Q: What surface does this 89-residue minibinder cover on its target, a VapC family toxin from a Haladaptatus type II toxin-antitoxin system?

Target: MAPDKSRLFDASSLVELIKHGNGAAAAAFSQYTLDHAFYEAGNSFWNDSAAQQLVSREDATDTIDYLDSVREEMIVLSLSDVGATAVFDTAWDEGVTYYDAAYITAAQETNAMLVTEDGGMADHASEAVSVATAEEILKE

Starting binder: GRRLRAQVLIDGEEAYVIIKEKRNKWLINVFGFKDEPYNAKEETLEEAVEVVKEALEENNAKILEIKFKSDDEEFKSYVKEALEKFKLQ

A: Its strands lie across an acidic target helix, from D62 to E73, and a neighbouring, largely nonpolar patch formed by target G23, A25, A26, F29, Y66 and V70. All structures and binding effects here are computed estimates, not measurements.

Q: Will the target be bound less tightly after the binder swap N29H?

A: No, much more tightly, by prediction. On strand 3, histidine keeps asparagine's hydrogen bond to target S69 and its contact with Y66, and also rests against D65 and S69. The ring probably fits the helix more fully, though hydrogen bonds elsewhere shift too. This design becomes the parent, the base for further swaps.

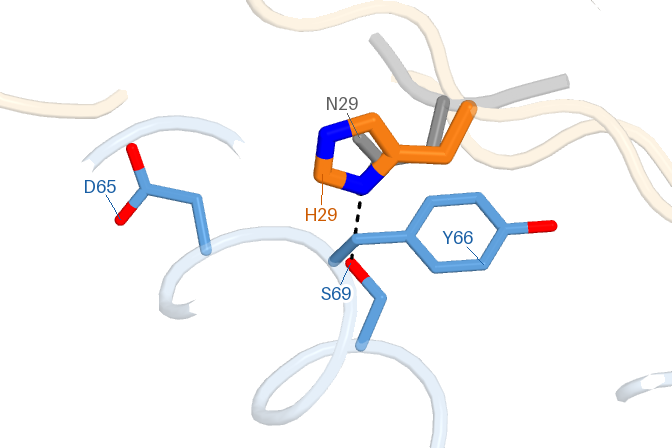
N29H beside target D65, Y66 and S69, with the old side chain gray, the new one orange and target residues blue. Dashes in these pictures mark polar contacts in a single prediction; some don't hold up in repeat predictions, and the text doesn't count them.

Q: Would you keep or drop the design with F31D and E36Q?

A: Drop it; predicted binding suffers badly. Binder F31, on strand 3, covers target A25, A26, F29, Y66 and V70. Aspartate gives up most of that for hydrogen bonds to target N22, G23 and Y66, probably a poor trade on a nonpolar patch. In the binder's loop, Q36 also loses E36's contacts.

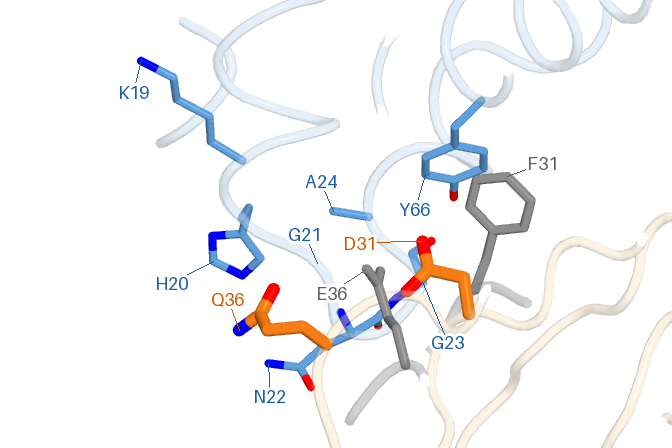
F31D and E36Q near target N22, G23 and Y66, with the old binder laid onto the new pose.

Q: Is binding lower or higher after F31P with E36K?

A: Far lower, as modelled. The binder cannot be placed reliably, so there are no new contacts to read. Proline removes the aromatic ring and may distort the strand, while lysine reverses a loop charge.

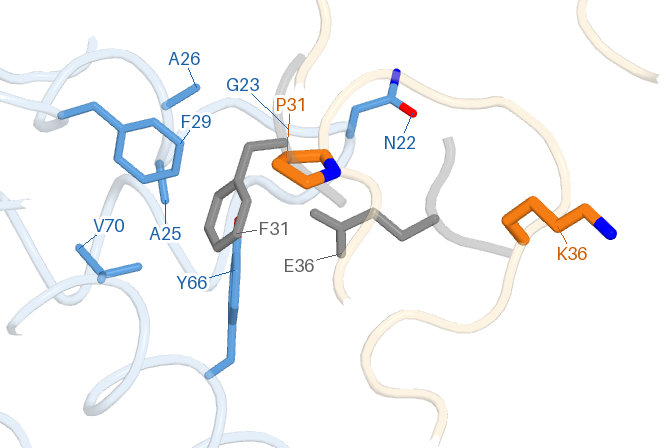
F31P and E36K near target G23, F29 and Y66.

Q: Will K22P loosen the hold on the target?

A: Yes, greatly, in the prediction. Binder K22, on strand 2, forms salt bridges with target D65 and D68, while proline makes no lasting contact. Lost charge pairing and a strained strand could both contribute.

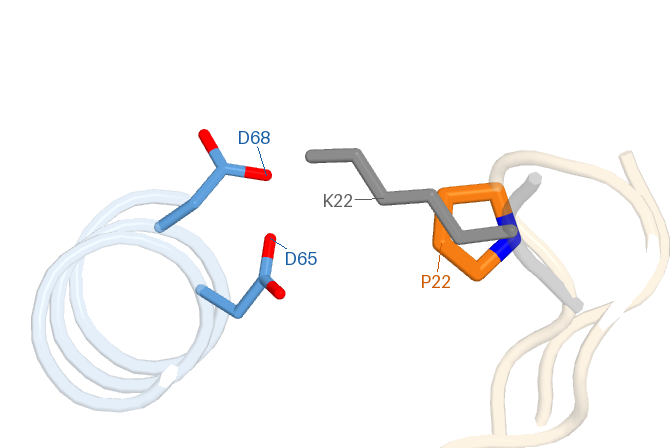
K22P beside target D65 and D68.

Q: Would you keep H29N with D35N?

A: Drop it; computed binding falls sharply. Binder position 29 loses its packing against target D65 and S69, while loop residue D35 only grazed target N22. Undoing the histidine is the likelier cause, though the swaps come together.

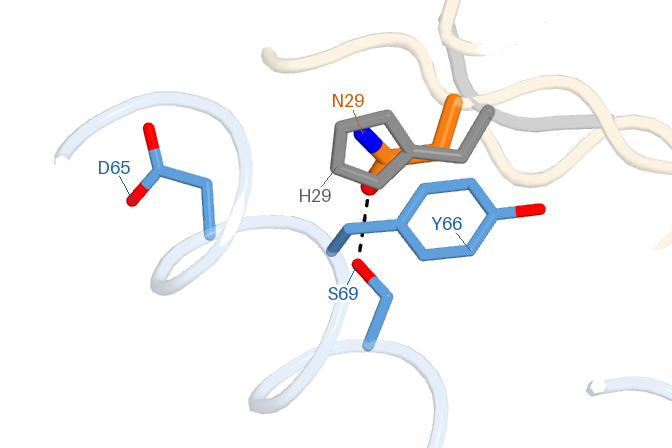
H29N beside target D65, Y66 and S69.

Q: Is binding lower or higher after R3Y with R5N?

A: Higher, by prediction, and this becomes the parent. Both strand 1 arginines form salt bridges with target E73, and R3 with E72 too. Tyrosine and asparagine instead hydrogen-bond to E73, lying against E72 and E73 respectively. Neutral polar groups apparently suit this acidic spot, but neither swap can be credited alone.

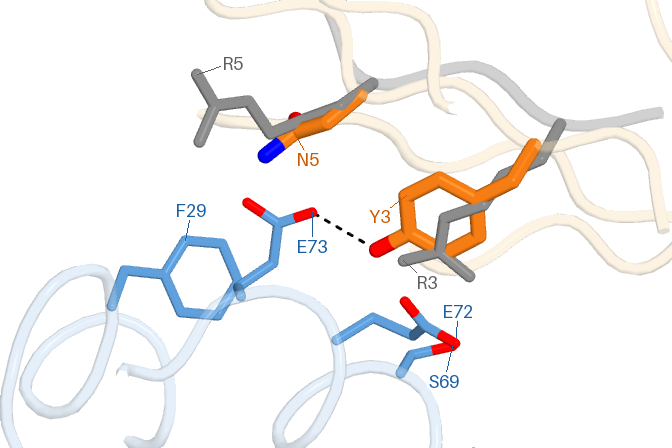
R3Y and R5N near target E72 and E73.

Q: Will the target be bound less tightly after F68L?

A: Yes, binding is expected to be much weaker. Binder F68, on strand 5, has no persistent target contact, and the variant has no dependable placement, so contacts don't explain this. The ring may support the binder's own fold.

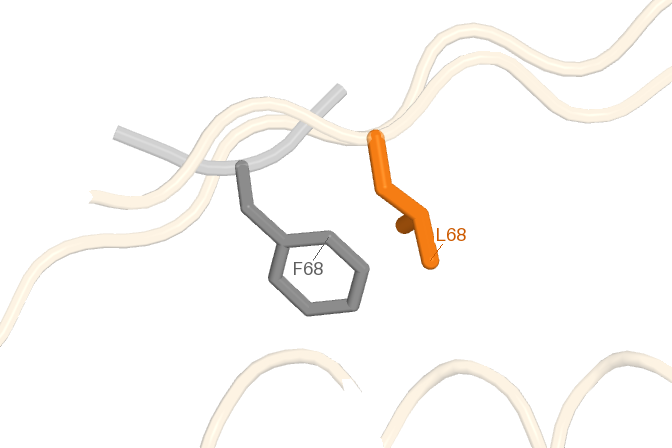
F68L laid onto the parent's pose, with no target residue close enough to draw.

Q: Keep or drop L27M with F31M?

A: Drop it; modelled binding is far weaker. On strand 3, M27 touches target D65 as leucine does. M31 retains target G23, F29 and Y66 but loses A26 and V70, suggesting that a flexible chain covers the patch less well than a ring.

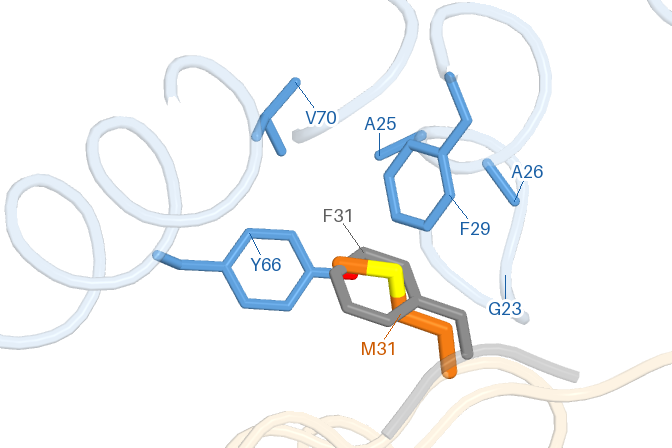
F31M among target A26, F29, Y66 and V70.

Q: Does binding go down or up after Y3A with E14N?

A: Down, in the prediction. Alanine loses tyrosine's packing against target E72 and its hydrogen bond to E73. Binder E14, on strand 2, has only a faint contact with target M1 to lose, so the missing tyrosine probably matters more.

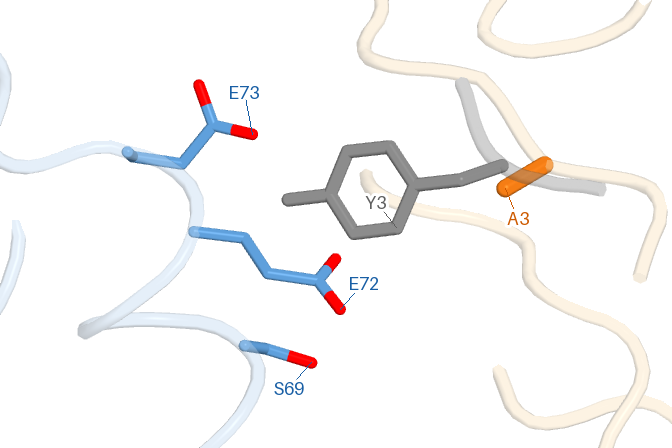
Y3A near target S69, E72 and E73.

Q: Will the target be held less tightly after F31L with E36D?

A: Yes, less tightly, as computed. Leucine stays on the nonpolar patch, adding target A25 but missing V70. The shorter D36 loses glutamate's hydrogen bonds to the backbone of target N22 and G23. Either change could contribute.

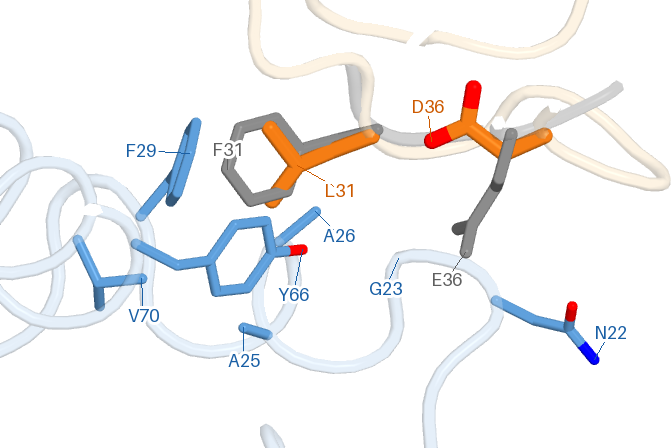
F31L and E36D near target N22, G23, A25 and V70.

Q: Would you keep R23L with K41R?

A: Drop it; predicted binding suffers. Leucine removes the binder loop's salt bridge to target D65. On strand 4, R41 pairs with target D62 and D65, where lysine pairs with E58 and D62. The new pairing seemingly fails to repay the losses.

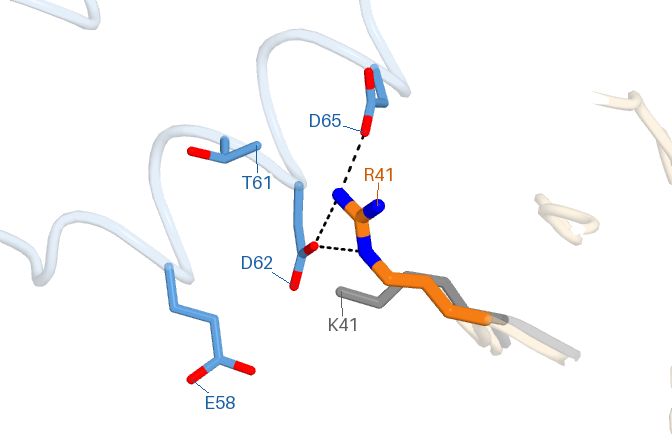
K41R near target E58, D62 and D65.

Q: Is binding lower or higher after Y3R with K20N?

A: Much lower, by prediction. Binder R3 regains a salt bridge with target E73. On strand 2, however, N20 loses lysine's salt bridge to target D68 and its hydrogen bonds to S69 and the D65 backbone. That loss is a plausible cause, though removing the tyrosine may also hurt.

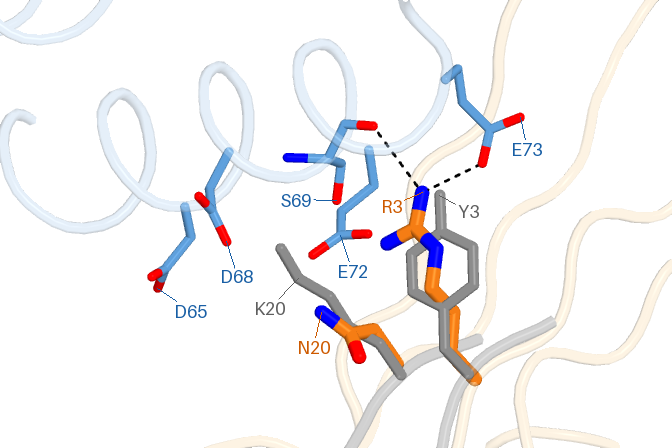
Y3R and K20N near target D65, D68, S69 and E73.

Q: Will E14L with K20P weaken binding?

A: Yes, severely, as modelled, and no trustworthy arrangement emerges. Binder E14 hardly reaches target M1, so suspicion falls on proline, which cannot reproduce lysine's bonds to the helix and may disrupt strand 2.

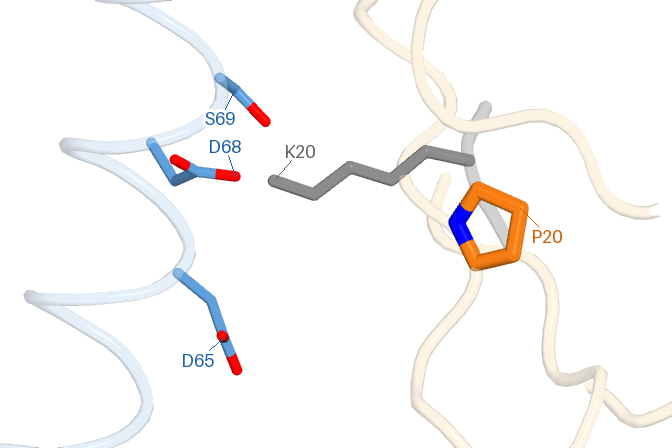
K20P laid onto the parent's pose, near target D65, D68 and S69.

Q: Would you keep or drop F31M alone?

A: Drop it; computed binding declines. Methionine again loses target A26 and V70, and this time the cost belongs to that swap. The decline is smaller than with L27M included, suggesting that binder L27 is worth preserving too.

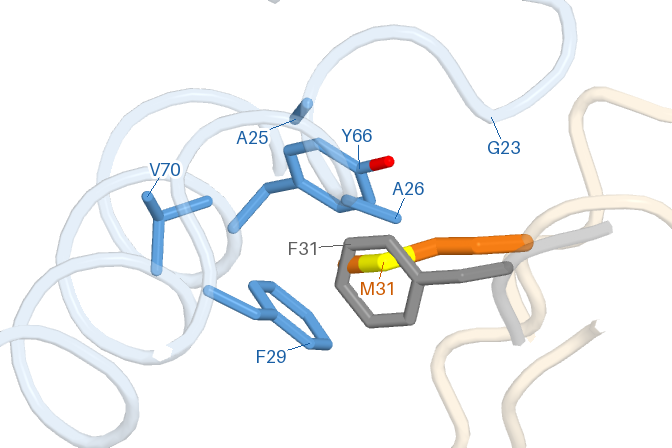
F31M among target G23, A26, F29, Y66 and V70.

Q: Is binding lower or higher after F31R with K69L?

A: Far lower, in the prediction, with no reliable complex to inspect. Arginine would bring charge to the nonpolar patch, and leucine cannot form the salt bridge between binder loop residue K69 and target E72. Both may hurt.

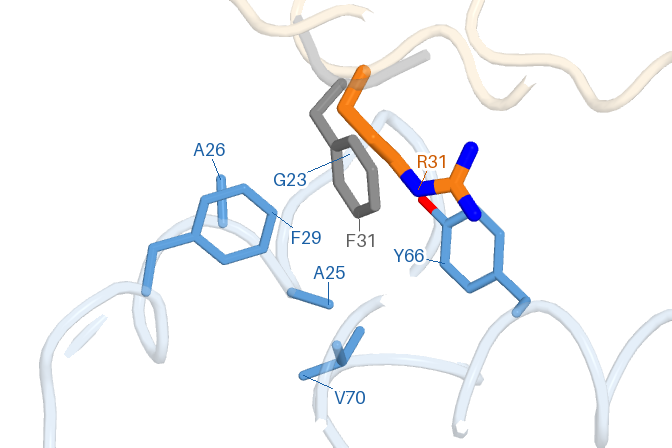
F31R laid onto the parent's pose, near target F29, Y66 and V70.

Q: Will the target be bound less tightly after I18V with E36H?

A: No, more tightly, by prediction, so this becomes the parent. On strand 2, I18 skims target F29, S69 and E73, and valine skims only S69. H36 gives up glutamate's contacts with target N22 and G23. These contacts don't explain the gain. The binder may settle better overall: its Y3 now rests against target E73, its F31 trades target G23 for S69, and its V30 backbone hydrogen-bonds to target Y66.

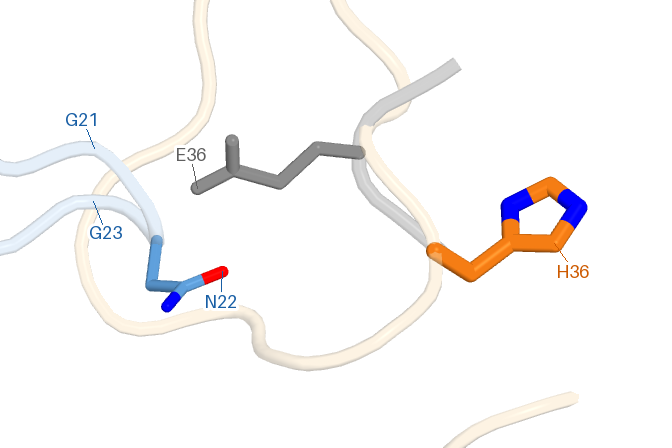
E36H near target G21, N22 and G23.

Q: Which design comes out best overall?

A: The one carrying N29H, R3Y, R5N, I18V and E36H. It is predicted to bind far better than the start, with a confidently modelled interface.

Final binder: GRYLNAQVLIDGEEAYVVIKEKRNKWLIHVFGFKDHPYNAKEETLEEAVEVVKEALEENNAKILEIKFKSDDEEFKSYVKEALEKFKLQ

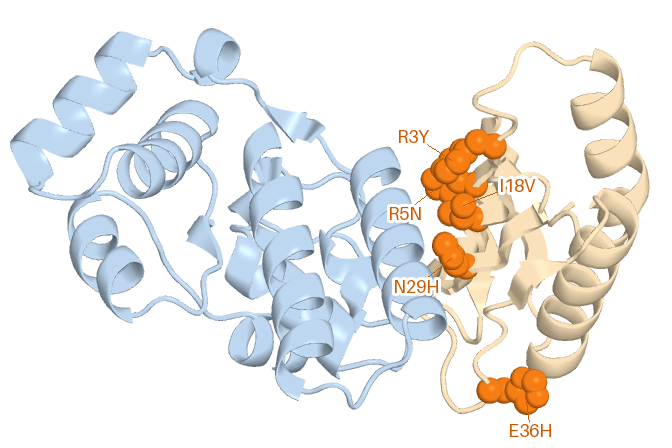
The final complex, with the target pale blue, the binder pale orange and side chains that differ from the start as orange spheres.

Q: What does this target want from a binder?

A: The predictions favor rings at the centre: phenylalanine at binder position 31, spanning the nonpolar patch to target V70, and histidine at 29, against target D65, Y66 and S69. Binder Y16 and L27 add packing nearby. Around them, the predictions favor positive side chains at binder positions 20, 22, 23, 41 and 69, along the acidic helix, but the neutral hydrogen-bonding pair Y3 and N5 beside target E73. Much of that evidence comes from paired swaps.

They argue against nonaromatic replacements at binder position 31, prolines in the contacting strands, and assuming that a residue such as binder F68 is free to change because it makes no target contact.